User: The target is the omega subunit of DNA-directed RNA polymerase from Planctomycetota, and the binder is a nanobody.
Target sequence: MIEALKSDEIVNKVGGRFKLTALIQKRMLELMDGARPLIERDDRMTDLEVVIQEVLQDKLTIDYAASGLAEPE
Starting binder sequence: QVQLVESGGGLVQVGGSLRLSCVVSGSIDGENWIGWYRQAPGKRREMVADIASDDTILYAGSVKGRFTISRDNAKKTSYLQMNNVKPEDTGVYYCRLLADGVYWGQGTQVTVSS

Predicted structure:
Amino acid sequence: MIEALKSDEIVNKVGGRFKLTALIQKRMLELMDGARPLIERDDRMTDLEVVIQEVLQDKLTIDYAASGLAEPE
Amino acid sequence: QVQLVESGGGLVQVGGSLRLSCVVSGSIDGENWIGWYRQAPGKRREMVADIASDDTILYAGSVKGRFTISRDNAKKTSYLQMNNVKPEDTGVYYCRLLADGVYWGQGTQVTVSS
């Protein structure tokens, strides 16, 4: 288990455990399809570790419930 | 058959603005994401912005605050407003639909000139 998944920091950043799981699954599929990682990837990192770091390092930023905030900016 | 068509690419000055559009033809059922990726020469495609059918928005950190993604579900269109563009924003911008599968457009070239 990746230690970062046990902390409230990443769950709070994403807006909930279910949302975090969905984001992780989506982003892992994108990486498997050949998308460039948004962080510097160690060749020992799993795709899961990459997604976690993308979120924690603010290389992938989330704006949940942005329907009231997104249009127009 | 689902098809994606990008438009709006071109030459833009550093610090300028450009708006990209992606029109999706065909049926889209259920939860989906319409997003924008870019590819610089010699590099892999990288995510720029993505917007879900529930209006969840993702940005790459490198464009947050400068680019704005939106979608018009009635027109099945996603927009990428690019402001304050930089030389590193140069590349081919691809629209991508993530639904029951992954669908890509043909890409539109954006070139930022100094």
């Amino acid at each position: 288990m990746i230690e970062a998944l046990k902390s409230d920091e990443i769950v709070n950043k994403v807006g909930g455990r279910f949302k975090l799981t969905a984001l992780i699954q989506k982003r892992m599929l994108e990486l498997m399809d050949g998308a460039r990682p948004l962080i510097e990837r160690d060749d020992r990192m799993t795709d899961l570790e990459v997604v976690i770091q993308e979120v924690l390092q603010d290389k992938l930023t989330i704006d949940y419930a942005a329907s009231g905030l997104a249009e127009p900016e | 058959q689902v098809q994606l068509v990008e438009s709006g690419g071109g030459l833009v000055q550093v610090g300028g603005s450009l708006r990209l559009s992606c029109v999706v033809s065909g049926s889209i059922d259920g939860e989906n994401w319409i997003g924008w990726y870019r590819q610089a020469p010699g590099k892999r495609r990288e995510m720029v912005a993505d917007i879900a059918s529930d209006d969840t928005i993702l940005y790459a950190g490198s464009v947050k605050g400068r680019f704005t993604i939106s979608r018009d579900n009635a027109k099945k269109t996603s927009y990428l407003q690019m402001n304050n563009v930089k030389p590193e924003d140069t590349g081919v911008y691809y629209c991508r639909l993530l639904a029951d599968g992954v669908y890509w457009g043909q890409g539109t070239q954006v070139t930022v000139s100094s």
Everything we discuss, complex structures and binding outcomes alike, is computed, not measured. Counting residues straight along each chain, binder Thr56 sits in CDR2, the second binding loop, and makes no steady contact with the target. What's the likely effect of Thr56Tyr?

Model: Likely a large gain in binding, so the mutation is carried forward. The Tyr56 side chain is modelled hydrogen-bonding to the backbone of target Val14 and resting against Lys19, Ile62 and Leu69. Nearby, binder Asp54 gains a salt bridge with target Lys19. A plausible reason is that a large aromatic side chain with a polar hydroxyl can use a mixed surface that Thr56 leaves untouched.

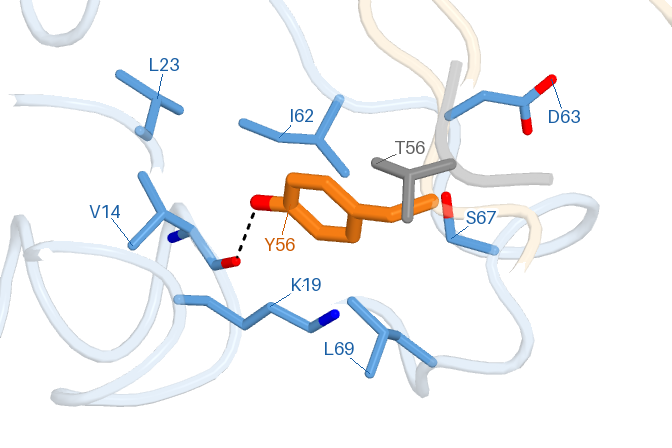
Thr56Tyr in close-up, with the old side chain in gray, the new one in orange and target residues, including Val14, Lys19, Ile62 and Leu69, in blue. Here and below, any dashes link polar atoms that lie close in one sampled model; the text counts only contacts that most of the models share.

User: Now CDR3, on the best design so far, which carries Tyr56. Binder Arg96 forms a salt bridge with target Glu30, but its positive charge also lies near target Lys26. If we make Arg96Lys, do we lose affinity?

Model: No, affinity is predicted to stay about level, and the best design so far keeps Arg96. Lys96 still forms the salt bridge with Glu30. The likely reason is that both side chains carry the positive charge that this acidic partner calls for.

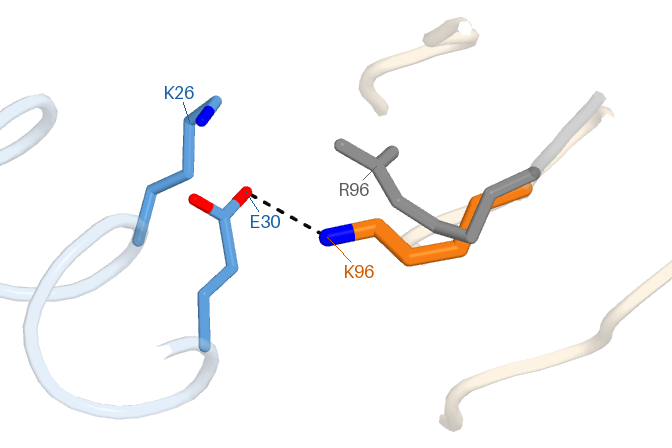
Arg96Lys in close-up, with target residues Lys26 and Glu30.

User: Back in CDR2, binder Leu58 lies against target Leu23, Leu60 and Ile62, a greasy patch. I'd be very thankful if you could tell me whether the Leu58Phe variant loses or gains affinity relative to the best design so far.

Model: It is predicted to lose a great deal of affinity, so Leu58 stays. Phe58 keeps contact with Leu23 and Ile62 but no longer with Leu60, while binder Tyr56 picks up a contact with target Ser67. Both side chains are hydrophobic, so the problem may be size: the bulkier ring seems to suit this spot less well than leucine.

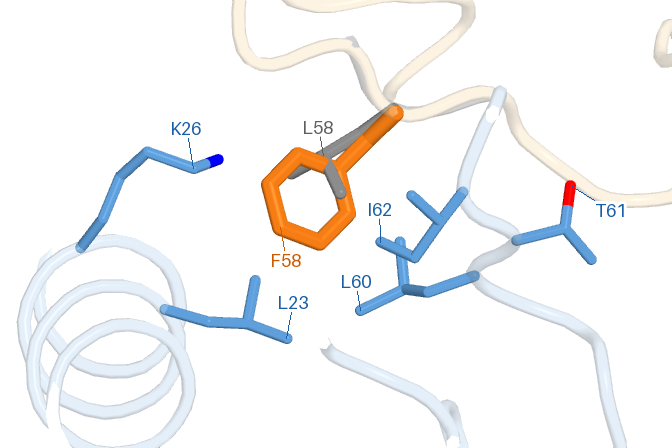
Leu58Phe in close-up, with target residues Leu23, Lys26, Leu60, Thr61 and Ile62.

User: Binder Leu98, in CDR3, rests against target Lys26. Assume Leu98Lys were introduced. Is binding to the target predicted to drop?

Model: Yes, it's predicted to drop sharply, and Leu98 is kept. The model no longer places the binder reliably, so no new contacts can be read for Lys98. One likely factor is charge: the mutation swaps a hydrophobic side chain for a positive one where the target already presents a positive lysine.

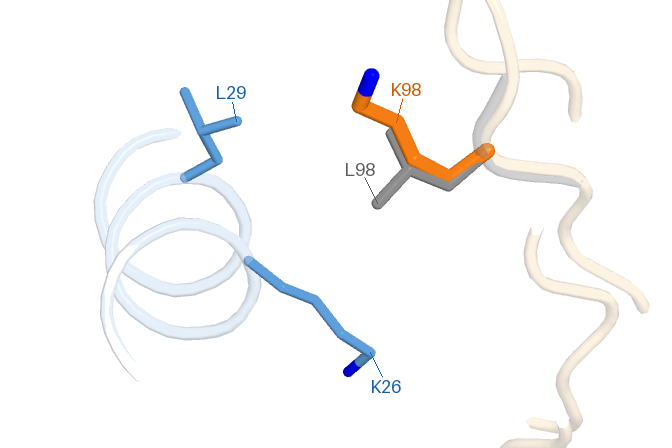
Leu98Lys in close-up, laid onto the earlier design's pose, with target residues Lys26 and Leu29.

User: Take position 56 again. Binder Tyr56 hydrogen-bonds to the backbone of target Val14 and touches Lys19, Ile62 and Leu69. What's the likely effect of Tyr56Asp?

Model: Likely a loss in binding, a plain one, so Tyr56 stays. Asp56 forms its own salt bridge with target Lys19 and touches Tyr64, but the link to Val14 and the contacts with Ile62 and Leu69 go. Binder Asp54 also gives up its salt bridge with Lys19. The new charge pair probably doesn't make up for the lost aromatic surface.

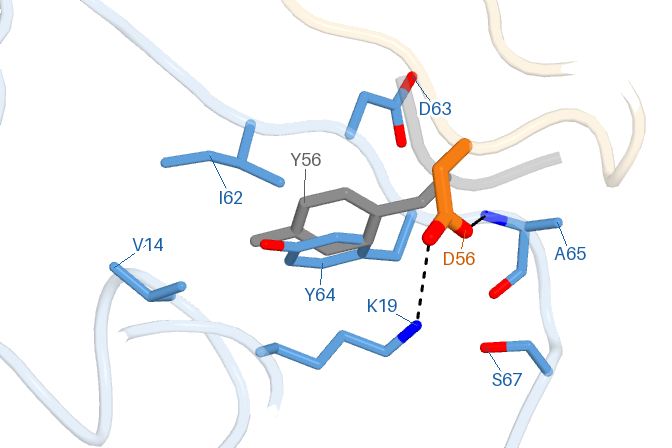
Tyr56Asp in close-up, with target residues including Val14, Lys19, Ile62 and Tyr64.

User: Next to it in CDR2, binder Asp55 only grazes target Ala66 and Ser67. If we make Asp55Glu, do we lose affinity?

Model: No, affinity is predicted to hold about level, and the best design so far keeps Asp55. Glu55 makes the same glancing contact with Ala66 and Ser67. The charge is unchanged and the side chain only slightly longer, so at the edge of the interface there is probably little to win or lose.

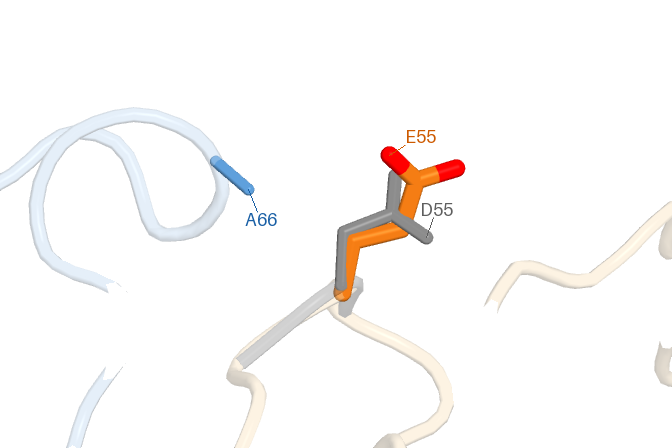
Asp55Glu in close-up, with target residue Ala66.

User: What about a purely hydrophobic residue at 56, where binder Tyr56 combines its hydrogen bond to the Val14 backbone with contacts to target Lys19, Ile62 and Leu69? I'd be grateful to know whether the Tyr56Ile variant loses or gains affinity relative to the best design so far.

Model: It is predicted to lose affinity, and by a large margin, so Tyr56 remains. Ile56 touches only Lys19 of the target residues Tyr56 reached, although neighbouring binder Ile57 gains a contact with Ala66. Isoleucine has neither an aromatic ring nor a hydroxyl, which suggests that hydrophobicity alone isn't enough here.

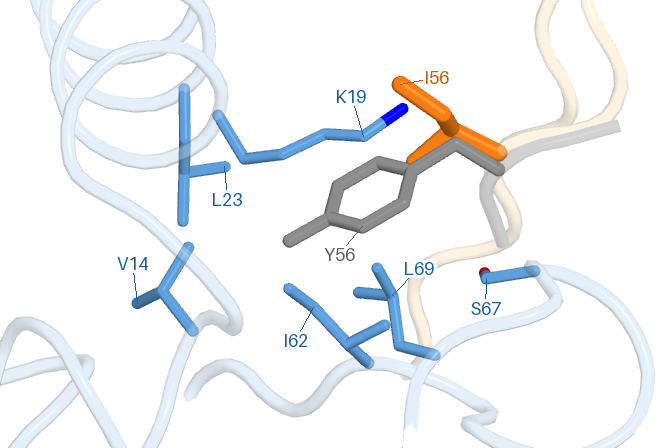
Tyr56Ile in close-up, with target residues including Val14, Lys19, Ile62 and Leu69.

User: Binder Tyr59, at the end of CDR2, hydrogen-bonds to target Thr61 through its backbone, and its side chain lies against Asp63. Assume Tyr59Leu were introduced. Is binding to the target predicted to drop?

Model: No, it's predicted to rise, so Leu59 joins Tyr56 in the best design so far. Leu59 keeps the backbone hydrogen bonds to Thr61 and the contact with Asp63, and binder Ile57 now also touches target Ala66. That is a small change, and the contacts don't really explain the gain. They do show that the tyrosine side chain isn't needed to hold this strand of the target.

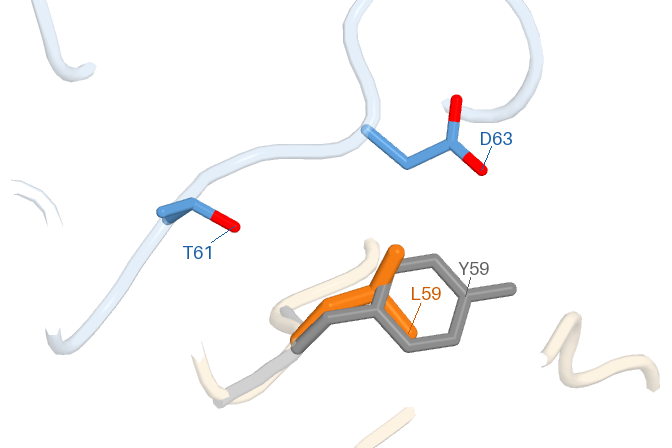
Tyr59Leu in close-up, with target residues Thr61 and Asp63.

User: With Leu59 in place, binder Leu58 touches target Leu23 and Leu60. What's the likely effect of Leu58Gly?

Model: Likely a large loss in binding, and Leu58 stays. The binder settles in a different pose, where Gly58 comes only marginally near target Phe18. Glycine has no side chain to fill the hydrophobic patch, which may be why the original placement isn't kept.

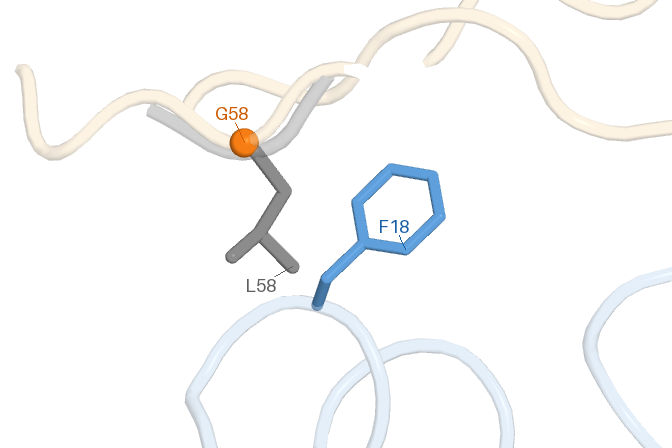
Leu58Gly in close-up, the old binder laid onto the new pose, with target residue Phe18.

User: Then a larger, partly polar side chain at the same place, where binder Leu58 meets target Leu23 and Leu60. If we make Leu58Tyr, do we lose affinity?

Model: Yes, affinity is predicted to fall steeply, so Leu58 is retained. Yet Tyr58 touches Leu23, Lys26, Leu60 and Ile62 and even hydrogen-bonds to Lys26. Elsewhere, binder Leu59 loses its contact with Asp63, and binder Lys64 its hydrogen bond to the backbone of Ile62. The contacts alone don't account for so large a fall; the extra bulk of the ring may be poorly tolerated, as with phenylalanine.

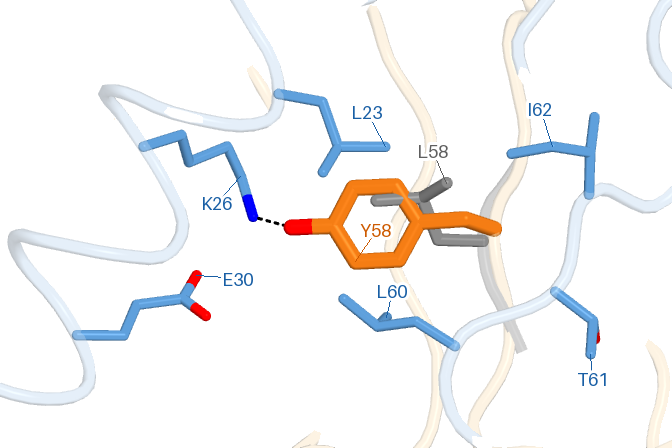
Leu58Tyr in close-up, with target residues including Leu23, Lys26, Leu60 and Ile62.

User: Back to binder Asp55, which sits at the rim and just reaches target Ala66 and Ser67. Would the Asp55Phe variant lose or gain affinity relative to the best design so far?

Model: It is predicted to lose affinity, a plain loss, and Asp55 stays. Phe55 gets no closer to Ala66 or Ser67 than aspartate does, and binder Lys64 loses its hydrogen bond to the Ile62 backbone. A large hydrophobic side chain that finds no partner on the target is a likely drawback.

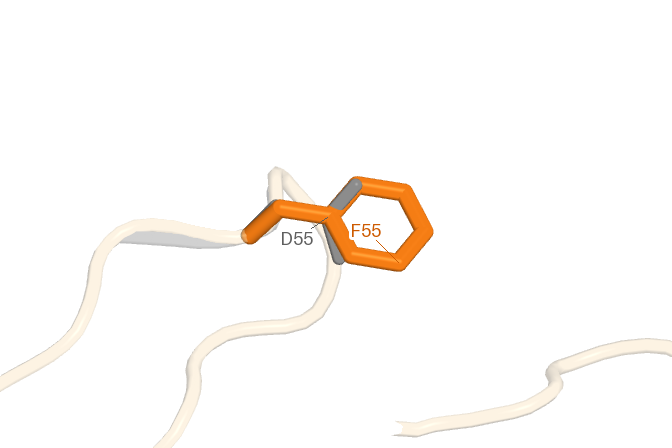
Asp55Phe in close-up, with no target residue near enough to be drawn.

User: Assume Asp55Asn were introduced instead, removing the charge from a binder residue that only skims target Ala66 and Ser67. Is binding to the target predicted to drop?

Model: No, it's predicted to stay about level, and Asp55 is kept. Asn55 has the same faint contact, and the Lys64 hydrogen bond to the Ile62 backbone is lost here too, so that loss can't by itself explain the phenylalanine result. Asparagine is similar in size and still polar, which seems to be enough at this rim position.

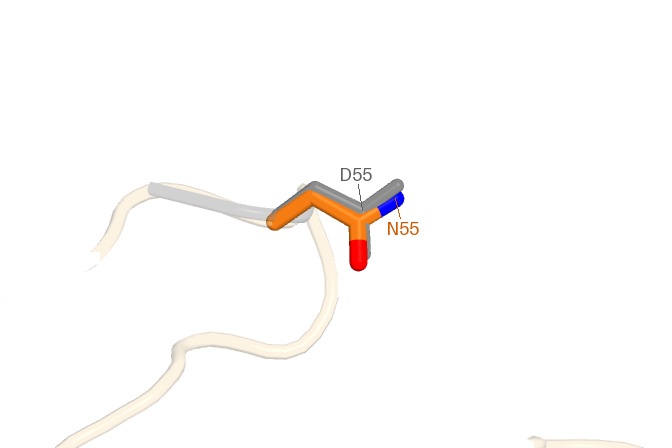
Asp55Asn in close-up, with no target residue near enough to be drawn.

User: In CDR1, binder Trp33 lies against target Lys26. What's the likely effect of Trp33Glu?

Model: Likely a large loss in binding, so Trp33 stays. The binder can't be placed reliably, and no contacts can be read for Glu33. Its negative charge could in principle attract Lys26, but that evidently doesn't replace the broad aromatic surface of tryptophan in the prediction.

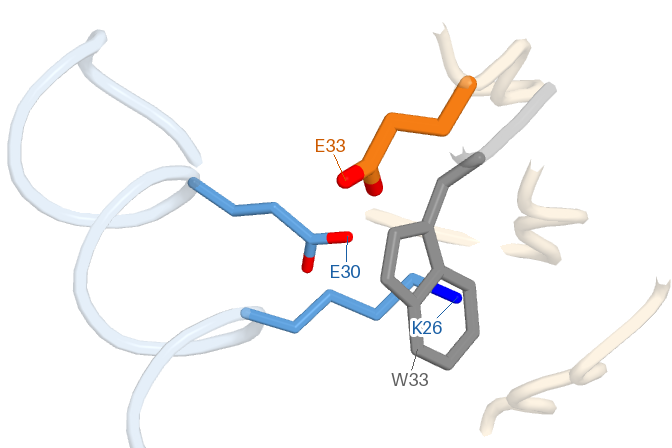
Trp33Glu in close-up, with target residues Lys26 and Glu30.

User: Binder Asp50, at the start of CDR2, forms a salt bridge with target Lys26 and lies against it, though it is also near the negative Glu30. If we make Asp50Trp, do we lose affinity?

Model: Yes, affinity is predicted to fall by a large margin, and Asp50 is kept. Trp50 touches Lys26 and Glu30 and hydrogen-bonds to Glu30, but the salt bridge with Lys26 is gone. Losing the negative charge that pairs with this lysine is the likely cost, and the new contacts don't appear to repay it.

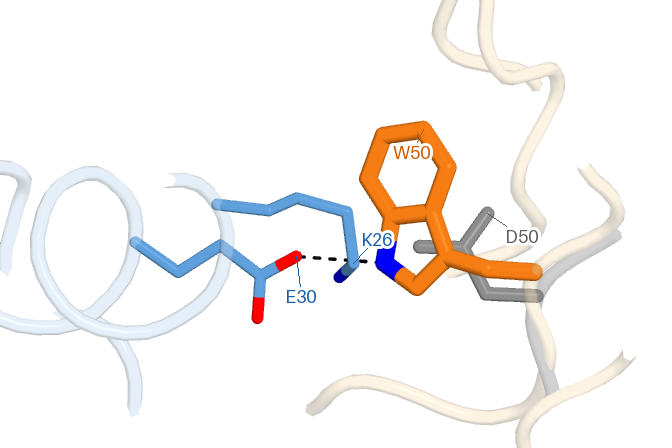
Asp50Trp in close-up, with target residues Lys26 and Glu30.

User: Binder Ile57, also in CDR2, shares a backbone hydrogen bond with target Asp63, makes another from its backbone to Ser67, and touches Asp63 and Ala66. Does the Ile57Val variant lose or gain affinity relative to the best design so far?

Model: It is predicted to gain affinity, a plain gain, so Val57 is carried forward with Tyr56 and Leu59. Val57 keeps every one of those contacts, while binder Lys64 loses its hydrogen bond to the Ile62 backbone. Nothing in the contacts explains the improvement. Valine is slightly smaller and equally hydrophobic, so it may simply fit a little better.

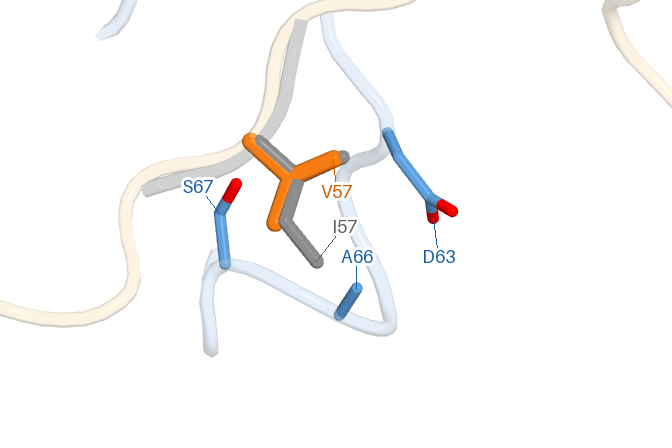
Ile57Val in close-up, with target residues Asp63, Ala66 and Ser67.

User: With Val57 next door, binder Leu58 touches target Leu23, Lys26, Leu60 and Ile62. Assume Leu58Tyr were introduced in this new setting. Is binding to the target predicted to drop?

Model: Yes, it's predicted to drop sharply, and Leu58 stays. Tyr58 covers the same four residues and adds a hydrogen bond to Lys26, but binder Asp50 no longer lies against Lys26, and Leu59 loses one of its backbone hydrogen bonds to Thr61. Those losses may contribute, though they look small for such a fall. The added bulk remains a reasonable suspicion.

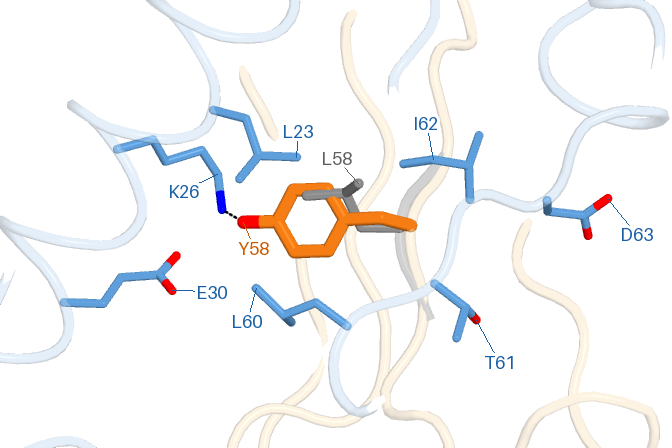
Leu58Tyr beside Val57 in close-up, with target residues including Leu23, Lys26, Leu60 and Ile62.

User: Which design comes out best overall, then?

Model: The one carrying Thr56Tyr, Ile57Val and Tyr59Leu, which is predicted to bind far better than the starting design.
Final binder sequence: QVQLVESGGGLVQVGGSLRLSCVVSGSIDGENWIGWYRQAPGKRREMVADIASDDYVLLAGSVKGRFTISRDNAKKTSYLQMNNVKPEDTGVYYCRLLADGVYWGQGTQVTVSS

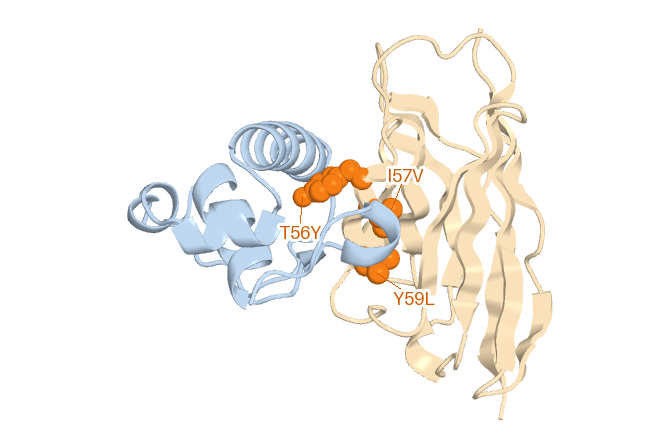
The whole final complex, target in pale blue and binder in pale orange, with the side chains changed from the start shown as orange spheres.

User: So what does this target want from a binder?

Model: The predictions favor a CDR2 that lies along the target strand around Thr61, with a well-chosen side chain at each step. Position 58 needs leucine to fill the patch formed by Leu23, Leu60 and Ile62: glycine, phenylalanine and tyrosine are all predicted to be much worse. Position 56 favors tyrosine, which combines aromatic surface with a hydrogen bond to the Val14 backbone; threonine, aspartate and isoleucine all fall short. At 57 and 59, valine and leucine are preferred to the original isoleucine and tyrosine, for reasons the contacts leave open.

Around target Lys26 and Glu30, charge and surface both matter. The predictions favor keeping Asp50 to pair with Lys26, and a positive residue at 96, arginine or lysine, to pair with Glu30. They also favor Trp33 and Leu98 against Lys26, though only one replacement was tried at each. Position 55 is more forgiving: aspartate, glutamate and asparagine are about equal.

What to avoid, on these predictions, is a positive charge at 98, an aromatic ring at 58, a large hydrophobic side chain at 55 where nothing receives it, and trading the Asp50 salt bridge for bulk. A longer list of contacts is no guarantee either, as tyrosine at 58 shows.